The target is a bacterial DUF7793 domain-containing protein.

Target sequence: MLLNNFIVYISDIQNFSGMVVDGTYAKMWISEGILFFVYKEIYEINRSMAREIVSQRLQLQNENSYPIFCDLRAITNAQKQARDYLAIEGAYMTTALALLVEDEHAMAITQLYIKTSSPAYPTRVFIDKRKALLFLQEYK

Starting minibinder sequence: SNLSPAERAREEALLRSLYLEMFDSISFRDLFELVDRASAVPGLTEGDFESITRDMGFSESNIALLMRIHRVEQKLAS

Here is the predicted structure of the unmutated complex.
């Protein structure tokens, strides 16, 4: 556990984007061709917050598309306007999306939401980080 | 149960629109809790489901929405 954190930290500092973004609402970095996106503890995401984090993500991507690992476990809710912004403007430069959620009940609801929203790129929901990363390997 | 392909398609379209409304009016955290409570009831009846939604304190309009969703889901499950 601790050793893996050190390895990830060193790798993130030396990644090809040249930086780690530790923003107000999310921490983002690119490692081994995957963009890692980890939400901070947020009660509710609004449209202004969504716009800020998408802008930061696109700057980090530097005109390159990536598969994205997105850890949703720290957010409680997202306003419809924020979800709409993320589904359209937030989809830019995304080749695939893996969503990490806390448990089987969150997985059931999030899978239903993904099925209902019908995203334009491969999107899957996981409770196991290892399986999420295996899925994303196909889209590097 | 014995829905024609056309009837099934109409019910599926209705269900999708109800899910969109559900996600607009009910938080994901409340939906997680609802699924948790409903899954803990063996042989869940429509009355059990309604009781759970009332115990959770949903508004009357959200209870009506959730009950519509439940009934359409039952119809499609045949």
């Amino acid at each position: 556990m601790l050793l893996n954190n050190f390895i990830v930290y060193i790798s993130d500092i030396q990644n090809f984007s040249g930086m780690v973004v530790d923003g107000t609402y999310a921490k983002m970095w690119i490692s081994e061709g995957i963009l890692f996106f980890v939400y901070k503890e947020i009660y509710e995401i609004n449209r202004s917050m969504a716009r800020e984090i998408v802008s930061q993500r696109l700057q980090l991507q530097n005109e390159n598309s990536y598969p994205i690992f997105c850890d949703l476990r720290a957010i409680t809710n997202a306003q419809k306007q924020a979800r709409d912004y993320l589904a359209i403007e937030g989809a830019y430069m995304t080749t695939a999306l893996a969503l990490l959620v806390e448990d089987e009940h969150a997985m059931a609801i999030t899978q239903l939401y993904i099925k209902t929203s019908s995203p334009a790129y491969p999107t899957r929901v996981f409770i196991d980080k290892r399986k999420a990363l295996l899925f994303l390997q196909e889209y590097k | 149960s014995n829905l024609s392909p056309a009837e099934r398609a109409r019910e599926e379209a209705l269900l999708r629109s109800l899910y969109l409304e559900m996600f607009d009016s009910i938080s994901f955290r409340d939906l997680f809790e609802l699924v948790d409570r409903a899954s803990a009831v063996p042989g869940l009846t429509e009355g059990d489901f309604e009781s759970i939604t009332r115990d959770m304190g949903f508004s009357e309009s959200n209870i009506a929405l959730l009950m519509r969703i439940h009934r359409v889901e039952q119809k499609l499950a045949s």

Every structure and every verdict on binding here comes from computation, not from experiment.

The first candidate makes the substitution F23→L in the starting minibinder, which serves as the parent, and by the model it is far less likely to bind. In the parent, F23 on helix 1 rests against target I109, L112 and Y113, and makes a backbone hydrogen bond to target R83. With leucine, the binder cannot be placed reliably on the target. Leucine is still hydrophobic, so the loss may reflect the missing size and flat face of the ring.

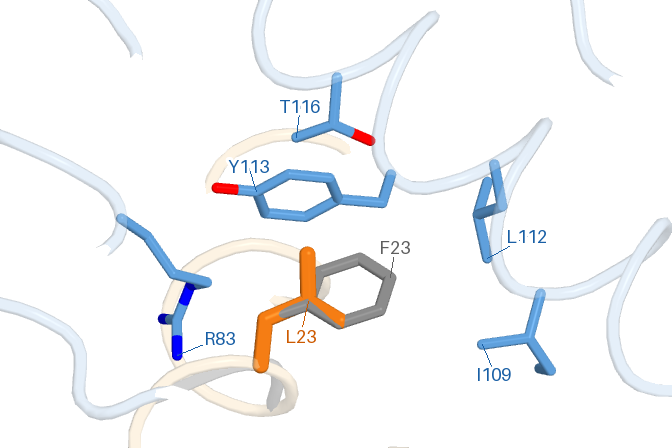
F23→L laid onto the parent's pose, with the old side chain in gray, the new one in orange and target R83, I109, L112, Y113 and T116 in blue. Only one of the repeated predictions is pictured each time, with dashes for its possible hydrogen bonds; the text counts only contacts that most of the models share.

On binder helix 2, F28→V gives a candidate that the model finds much less likely to bind than the parent. F28 lies against target I109 and Y113, whereas the valine variant has no dependable docked position. Valine is probably too short to reach both residues, and its branching next to the backbone is also a poor fit for a helix.

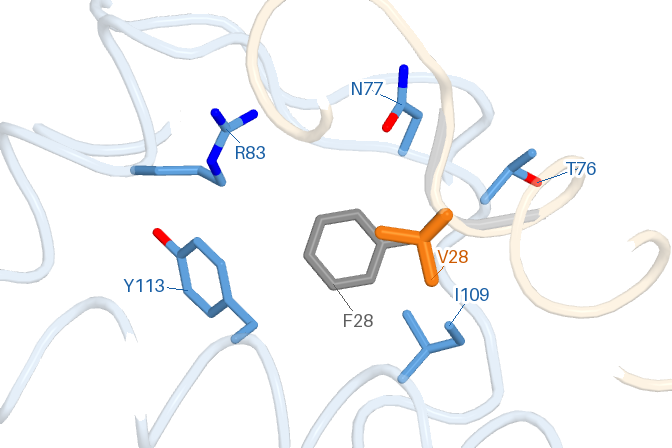
F28→V overlaid on the parent's pose, near target T76, N77, R83, I109 and Y113.

With F32→W, a turn further along helix 2, the candidate is less likely to bind, according to the model. The parent's phenylalanine touches target A106 and I109. Tryptophan keeps A106 and picks up target H105, but loses I109. The larger ring apparently sits differently on the target helix, and contact with a histidine may be a poor exchange for contact with a hydrophobic isoleucine.

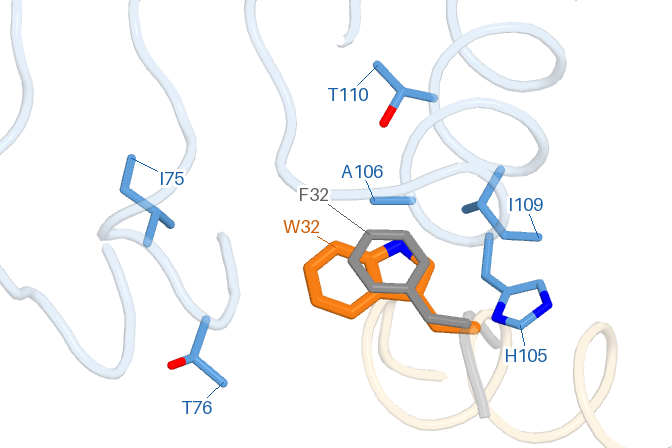
F32→W among target I75, T76, H105, A106, I109 and T110.

F23→Y adds a hydroxyl to the ring on binder helix 1 and makes binding far less likely in the model. The parent's contacts with target I109, L112, Y113 and R83 give way to an uncertain placement. Aromatic character alone therefore seems insufficient. One reading is that the site fits phenylalanine closely and cannot accept an extra polar group, which is costly to bury without a partner.

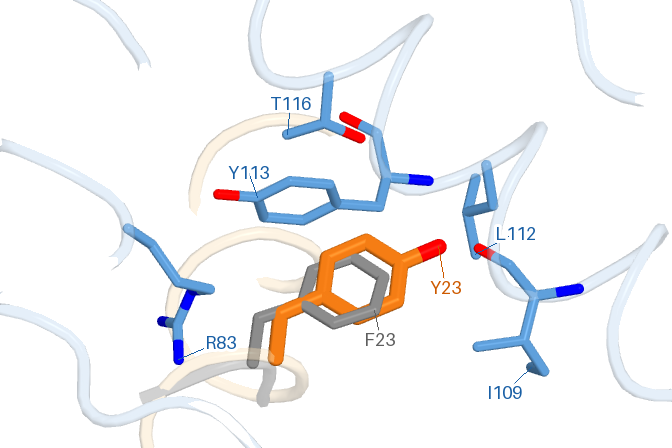
F23→Y on the parent's pose, beside target R83, I109, L112, Y113 and T116.

The candidate carrying D24→E is predicted to be far less likely to bind. D24, on binder helix 1, lies against target K80 and forms a salt bridge with target R83. Glutamate preserves the negative charge, yet no trustworthy complex results. Its extra methylene may carry the carboxylate past the point where it pairs well with the arginine.

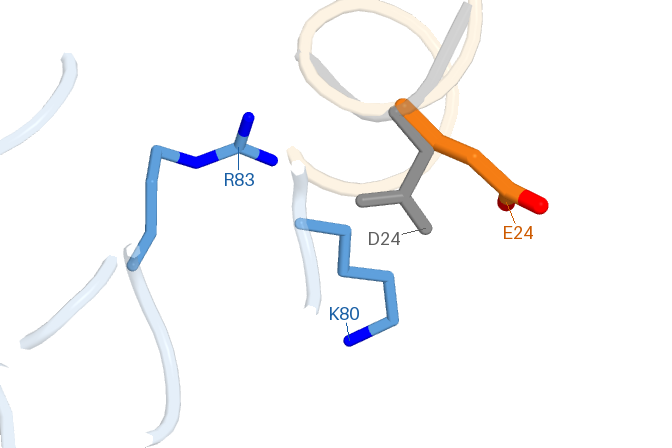
D24→E superimposed on the parent's pose, with target K80 and R83.

At the same position, D24→Q leaves the binder much less likely to bind, by the model. The new contacts cannot be read, because the binder's position is uncertain. Glutamine can form hydrogen bonds, but its neutral amide cannot reproduce the salt bridge to target R83. It also shares glutamate's length, so both charge and reach could contribute.

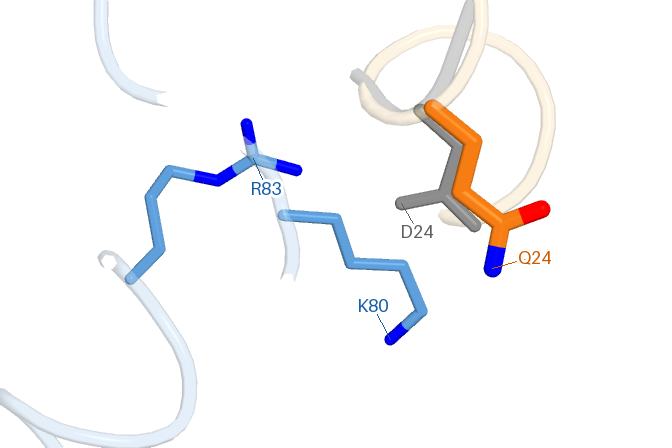
D24→Q set on the parent's pose, next to target K80 and R83.

The model rates S39→N, on binder helix 2, as less likely to bind than the parent. Serine only grazes target H105, and the asparagine variant does not settle into a clear binding mode. So marginal a contact does not explain the result.

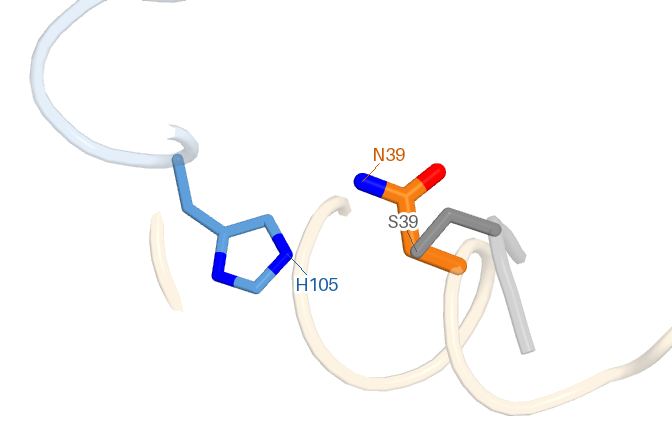
S39→N shown with target H105.

Y19→E puts an acid on binder helix 1, and the modelled candidate is far less likely to bind. The parent's tyrosine leans on target L112, while the variant has no reliable arrangement on the target. A charged side chain is presumably a poor cover for a leucine, which is better matched by the nonpolar face of a ring.

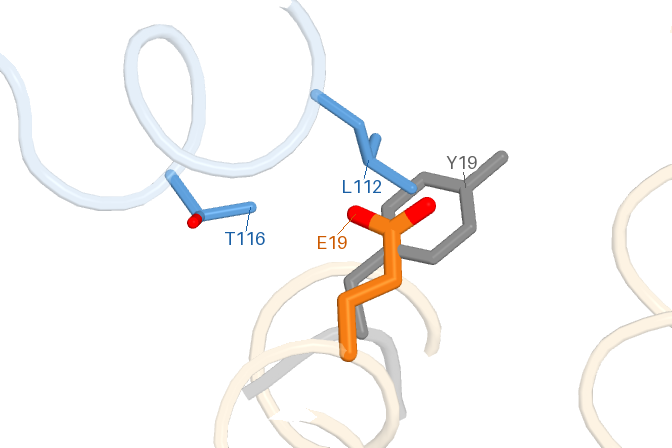
Y19→E alongside target L112 and T116.

After L31→Q on binder helix 2, binding is much less likely by the model. L31 is one of several hydrophobic binder residues gathered around target I109, and with glutamine the docking becomes doubtful. The substitution probably brings a polar amide into a cluster that has little to offer it in return for lost water.

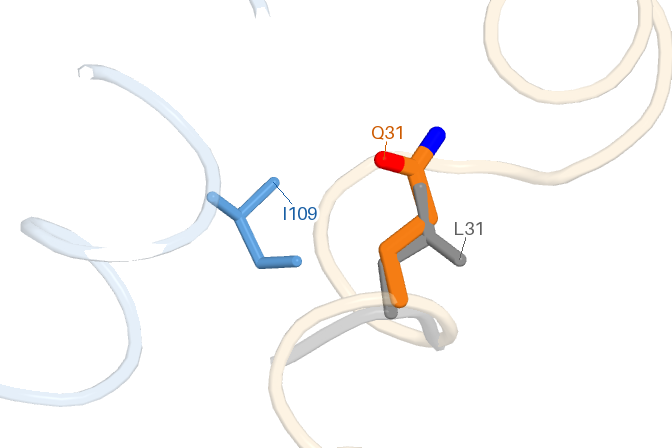
L31→Q laid over the parent's pose, with target I109.

Back on binder helix 1, Y19→Q yields a candidate that the model considers less likely to bind. The tyrosine's contact with target L112 is again replaced by an ill-defined complex, though the setback is smaller than with glutamate. Together, the two substitutions suggest that losing the ring is costly and that a negative charge here adds to the cost.

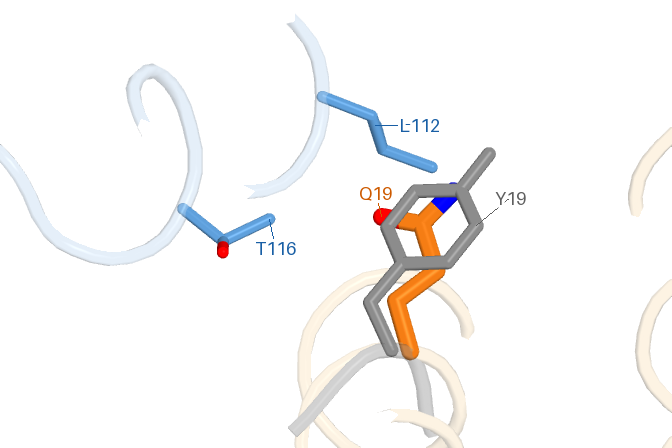
Y19→Q near target L112 and T116.

F32→Q makes the binder far less likely to bind, in the model's estimate. The phenylalanine on helix 2 covers target A106 and I109, and no convincing placement emerges with glutamine. This is a larger loss than with tryptophan, which fits a site that needs a nonpolar surface first and a particular ring size second.

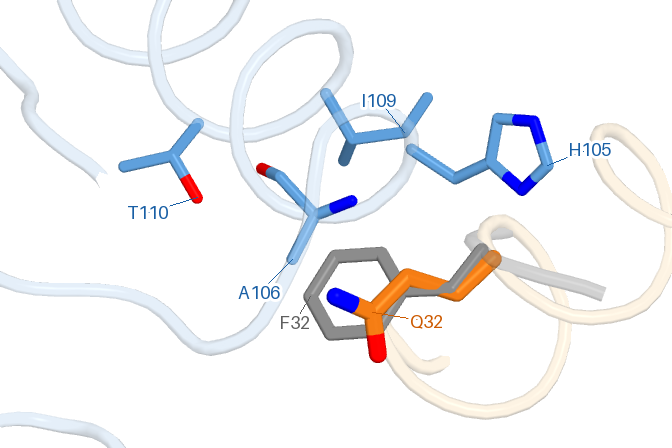
F32→Q on the parent's pose, among target H105, A106, I109 and T110.

For D24→W, the prediction is a candidate much less likely to bind. A bulky, uncharged indole takes the place of the small acid beside target K80 and R83, and the bound arrangement is left unresolved. Since glutamate and glutamine also fare badly, this basic patch appears to require aspartate's combination of short reach and negative charge.

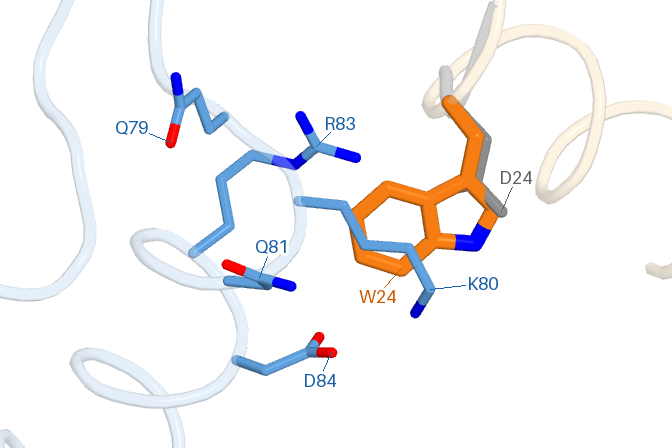
D24→W overlaid on the parent's pose, with target Q79, K80, Q81, R83 and D84.

The substitution F28→M, on binder helix 2, renders binding far less likely according to the model. Where phenylalanine meets target I109 and Y113, methionine gives no contacts that can be trusted. It is hydrophobic and longer than valine, so reach alone does not seem to be enough. A flexible chain may be unable to replace a broad, rigid ring.

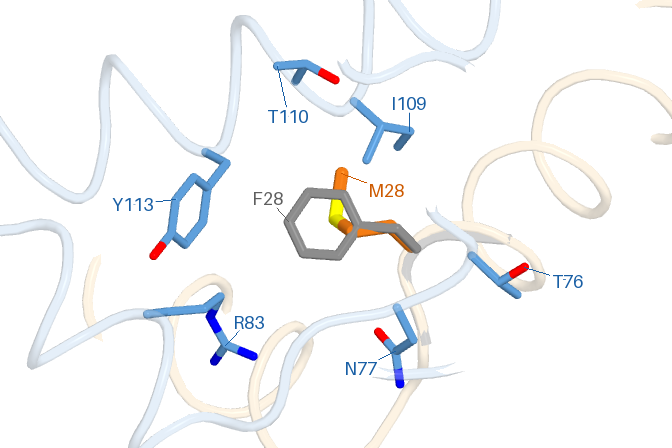
F28→M set on the parent's pose, near target T76, N77, R83, I109, T110 and Y113.

With F28→H at that same site, the model judges the candidate much less likely to bind. Histidine retains a flat ring, but the binder has no secure position against target I109 and Y113. The imidazole is smaller and more polar than a phenyl group. Taken with valine and methionine, this points to a need for a large, nonpolar aromatic side chain.

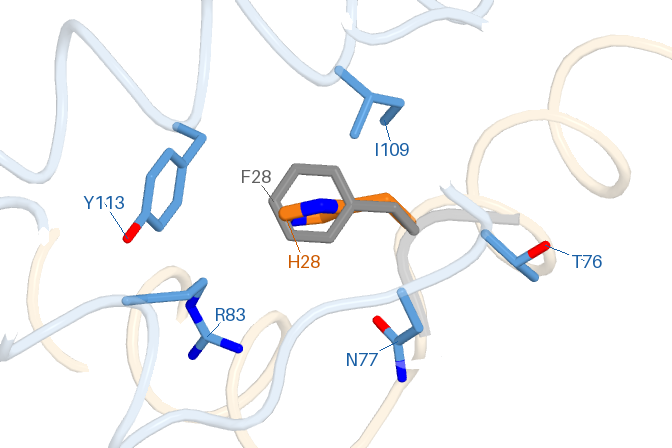
F28→H superimposed on the parent's pose, beside target T76, N77, R83, I109 and Y113.

A candidate with L31→M is, by the model, far less likely to bind. The parent's leucine on helix 2 sits against target I109, and the methionine variant cannot be docked with any certainty. Polarity cannot account for this loss as it might for glutamine. Both replacements are unbranched and flexible, which suggests that leucine's compact, branched shape matters.

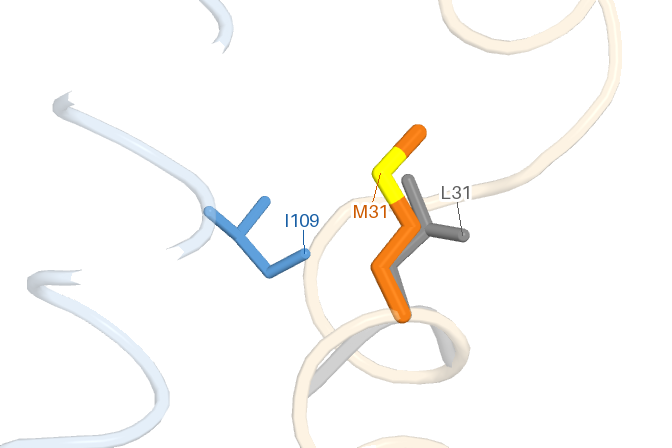
L31→M laid onto the parent's pose, next to target I109.

V35→H, on binder helix 2, produces a candidate that the model finds far more likely to bind. Valine touches target H105 and I109. Histidine keeps both contacts, extends to target A108 and forms a hydrogen bond with H105. Its ring plausibly suits this boundary between polar and nonpolar surface, offering a face for packing and a nitrogen for hydrogen bonding. This candidate becomes the parent.

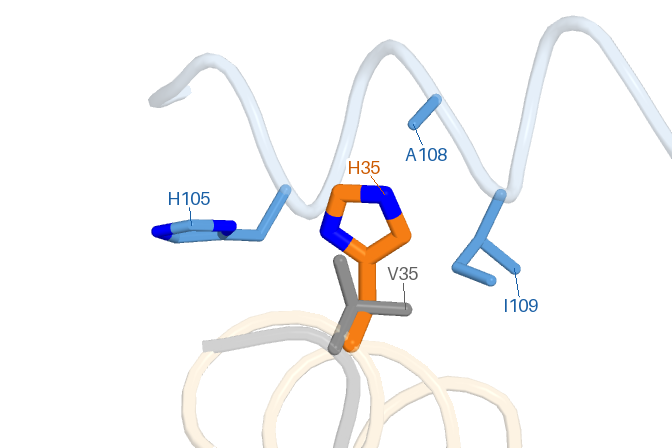
V35→H with target H105, A108 and I109.

Adding D36→R to the parent that now carries H35 makes it more likely to bind, by the model. The aspartate on helix 2 both touches target H105 and hydrogen bonds to it, whereas arginine keeps only the packing. The contacts alone do not explain the gain. Possibly the bond is dispensable once binder H35 engages the same histidine, and the longer side chain or altered charge helps. R36 is carried forward with H35 in the new parent.

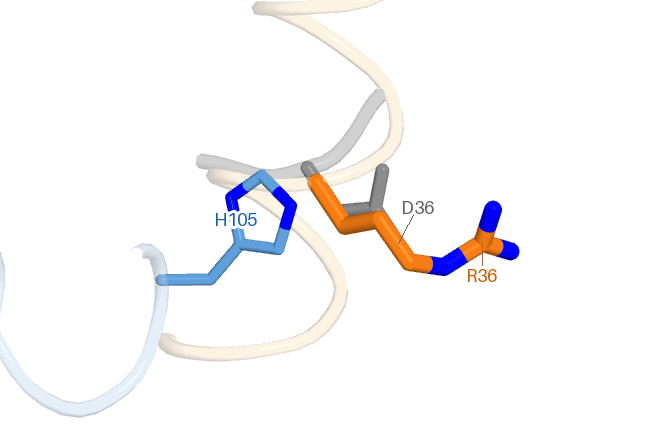
D36→R beside target H105.

R29→Y, early in binder helix 2, leaves the candidate about as likely to bind as this parent in the model. Arginine and tyrosine each rest against T76, in a target loop. That contact seems to need some side-chain surface without depending on a positive charge. The substitution is not kept.

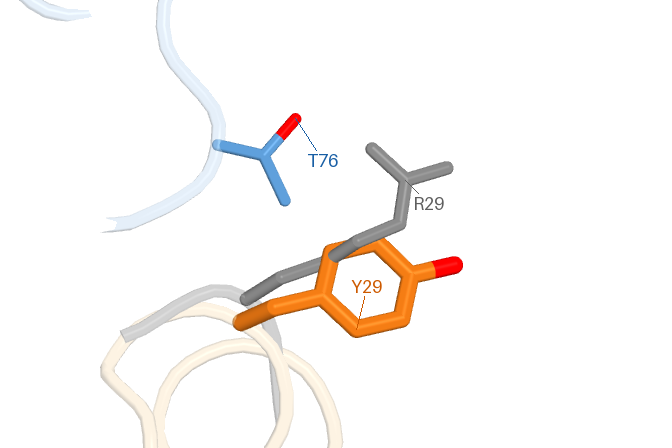
R29→Y next to target T76.

The best design overall combines V35→H and D36→R. By the model it is far more likely to bind than the starting minibinder, and its interface is predicted with confidence.

Final sequence: SNLSPAERAREEALLRSLYLEMFDSISFRDLFELHRRASAVPGLTEGDFESITRDMGFSESNIALLMRIHRVEQKLAS

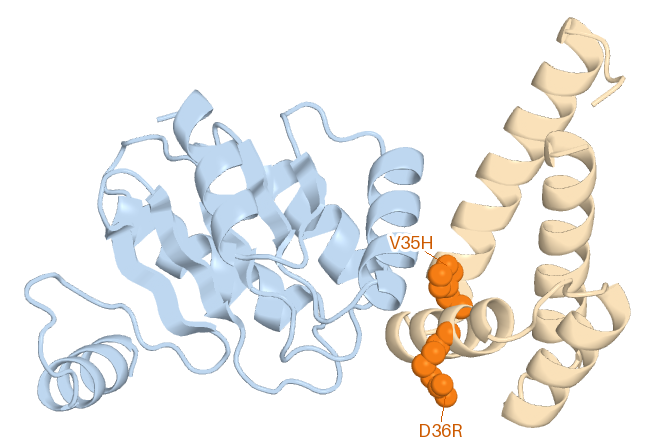
The whole final complex, with the target in pale blue, the binder in pale orange and the side chains from V35→H and D36→R as orange spheres.

The predictions favor a binder that covers the target's helical face at A106, I109, L112 and Y113 with closely fitted hydrophobic side chains. On the binder, that means phenylalanine at 23, 28 and 32, leucine at 31 and the tyrosine ring at 19. Polar replacements are disfavored at all of these positions, and even conservative changes of size or shape are best avoided at 23, 28, 31 and 32.

Around this core, the predictions favor specific polar partners. Binder position 24 calls for aspartate against target K80 and R83, rather than a longer acid or a neutral residue. Near target H105, histidine at binder position 35 supplies both packing and a hydrogen bond, arginine is preferred to aspartate at 36, and serine is preferred to asparagine at 39.

In the final modelled complex, binder R16 also hydrogen bonds to the backbone of target T116, binder L20 touches that threonine and binder S27 meets target N77, although no substitution tests these positions. Binder position 29, against target T76, shows some latitude, with arginine and tyrosine predicted to serve about equally well.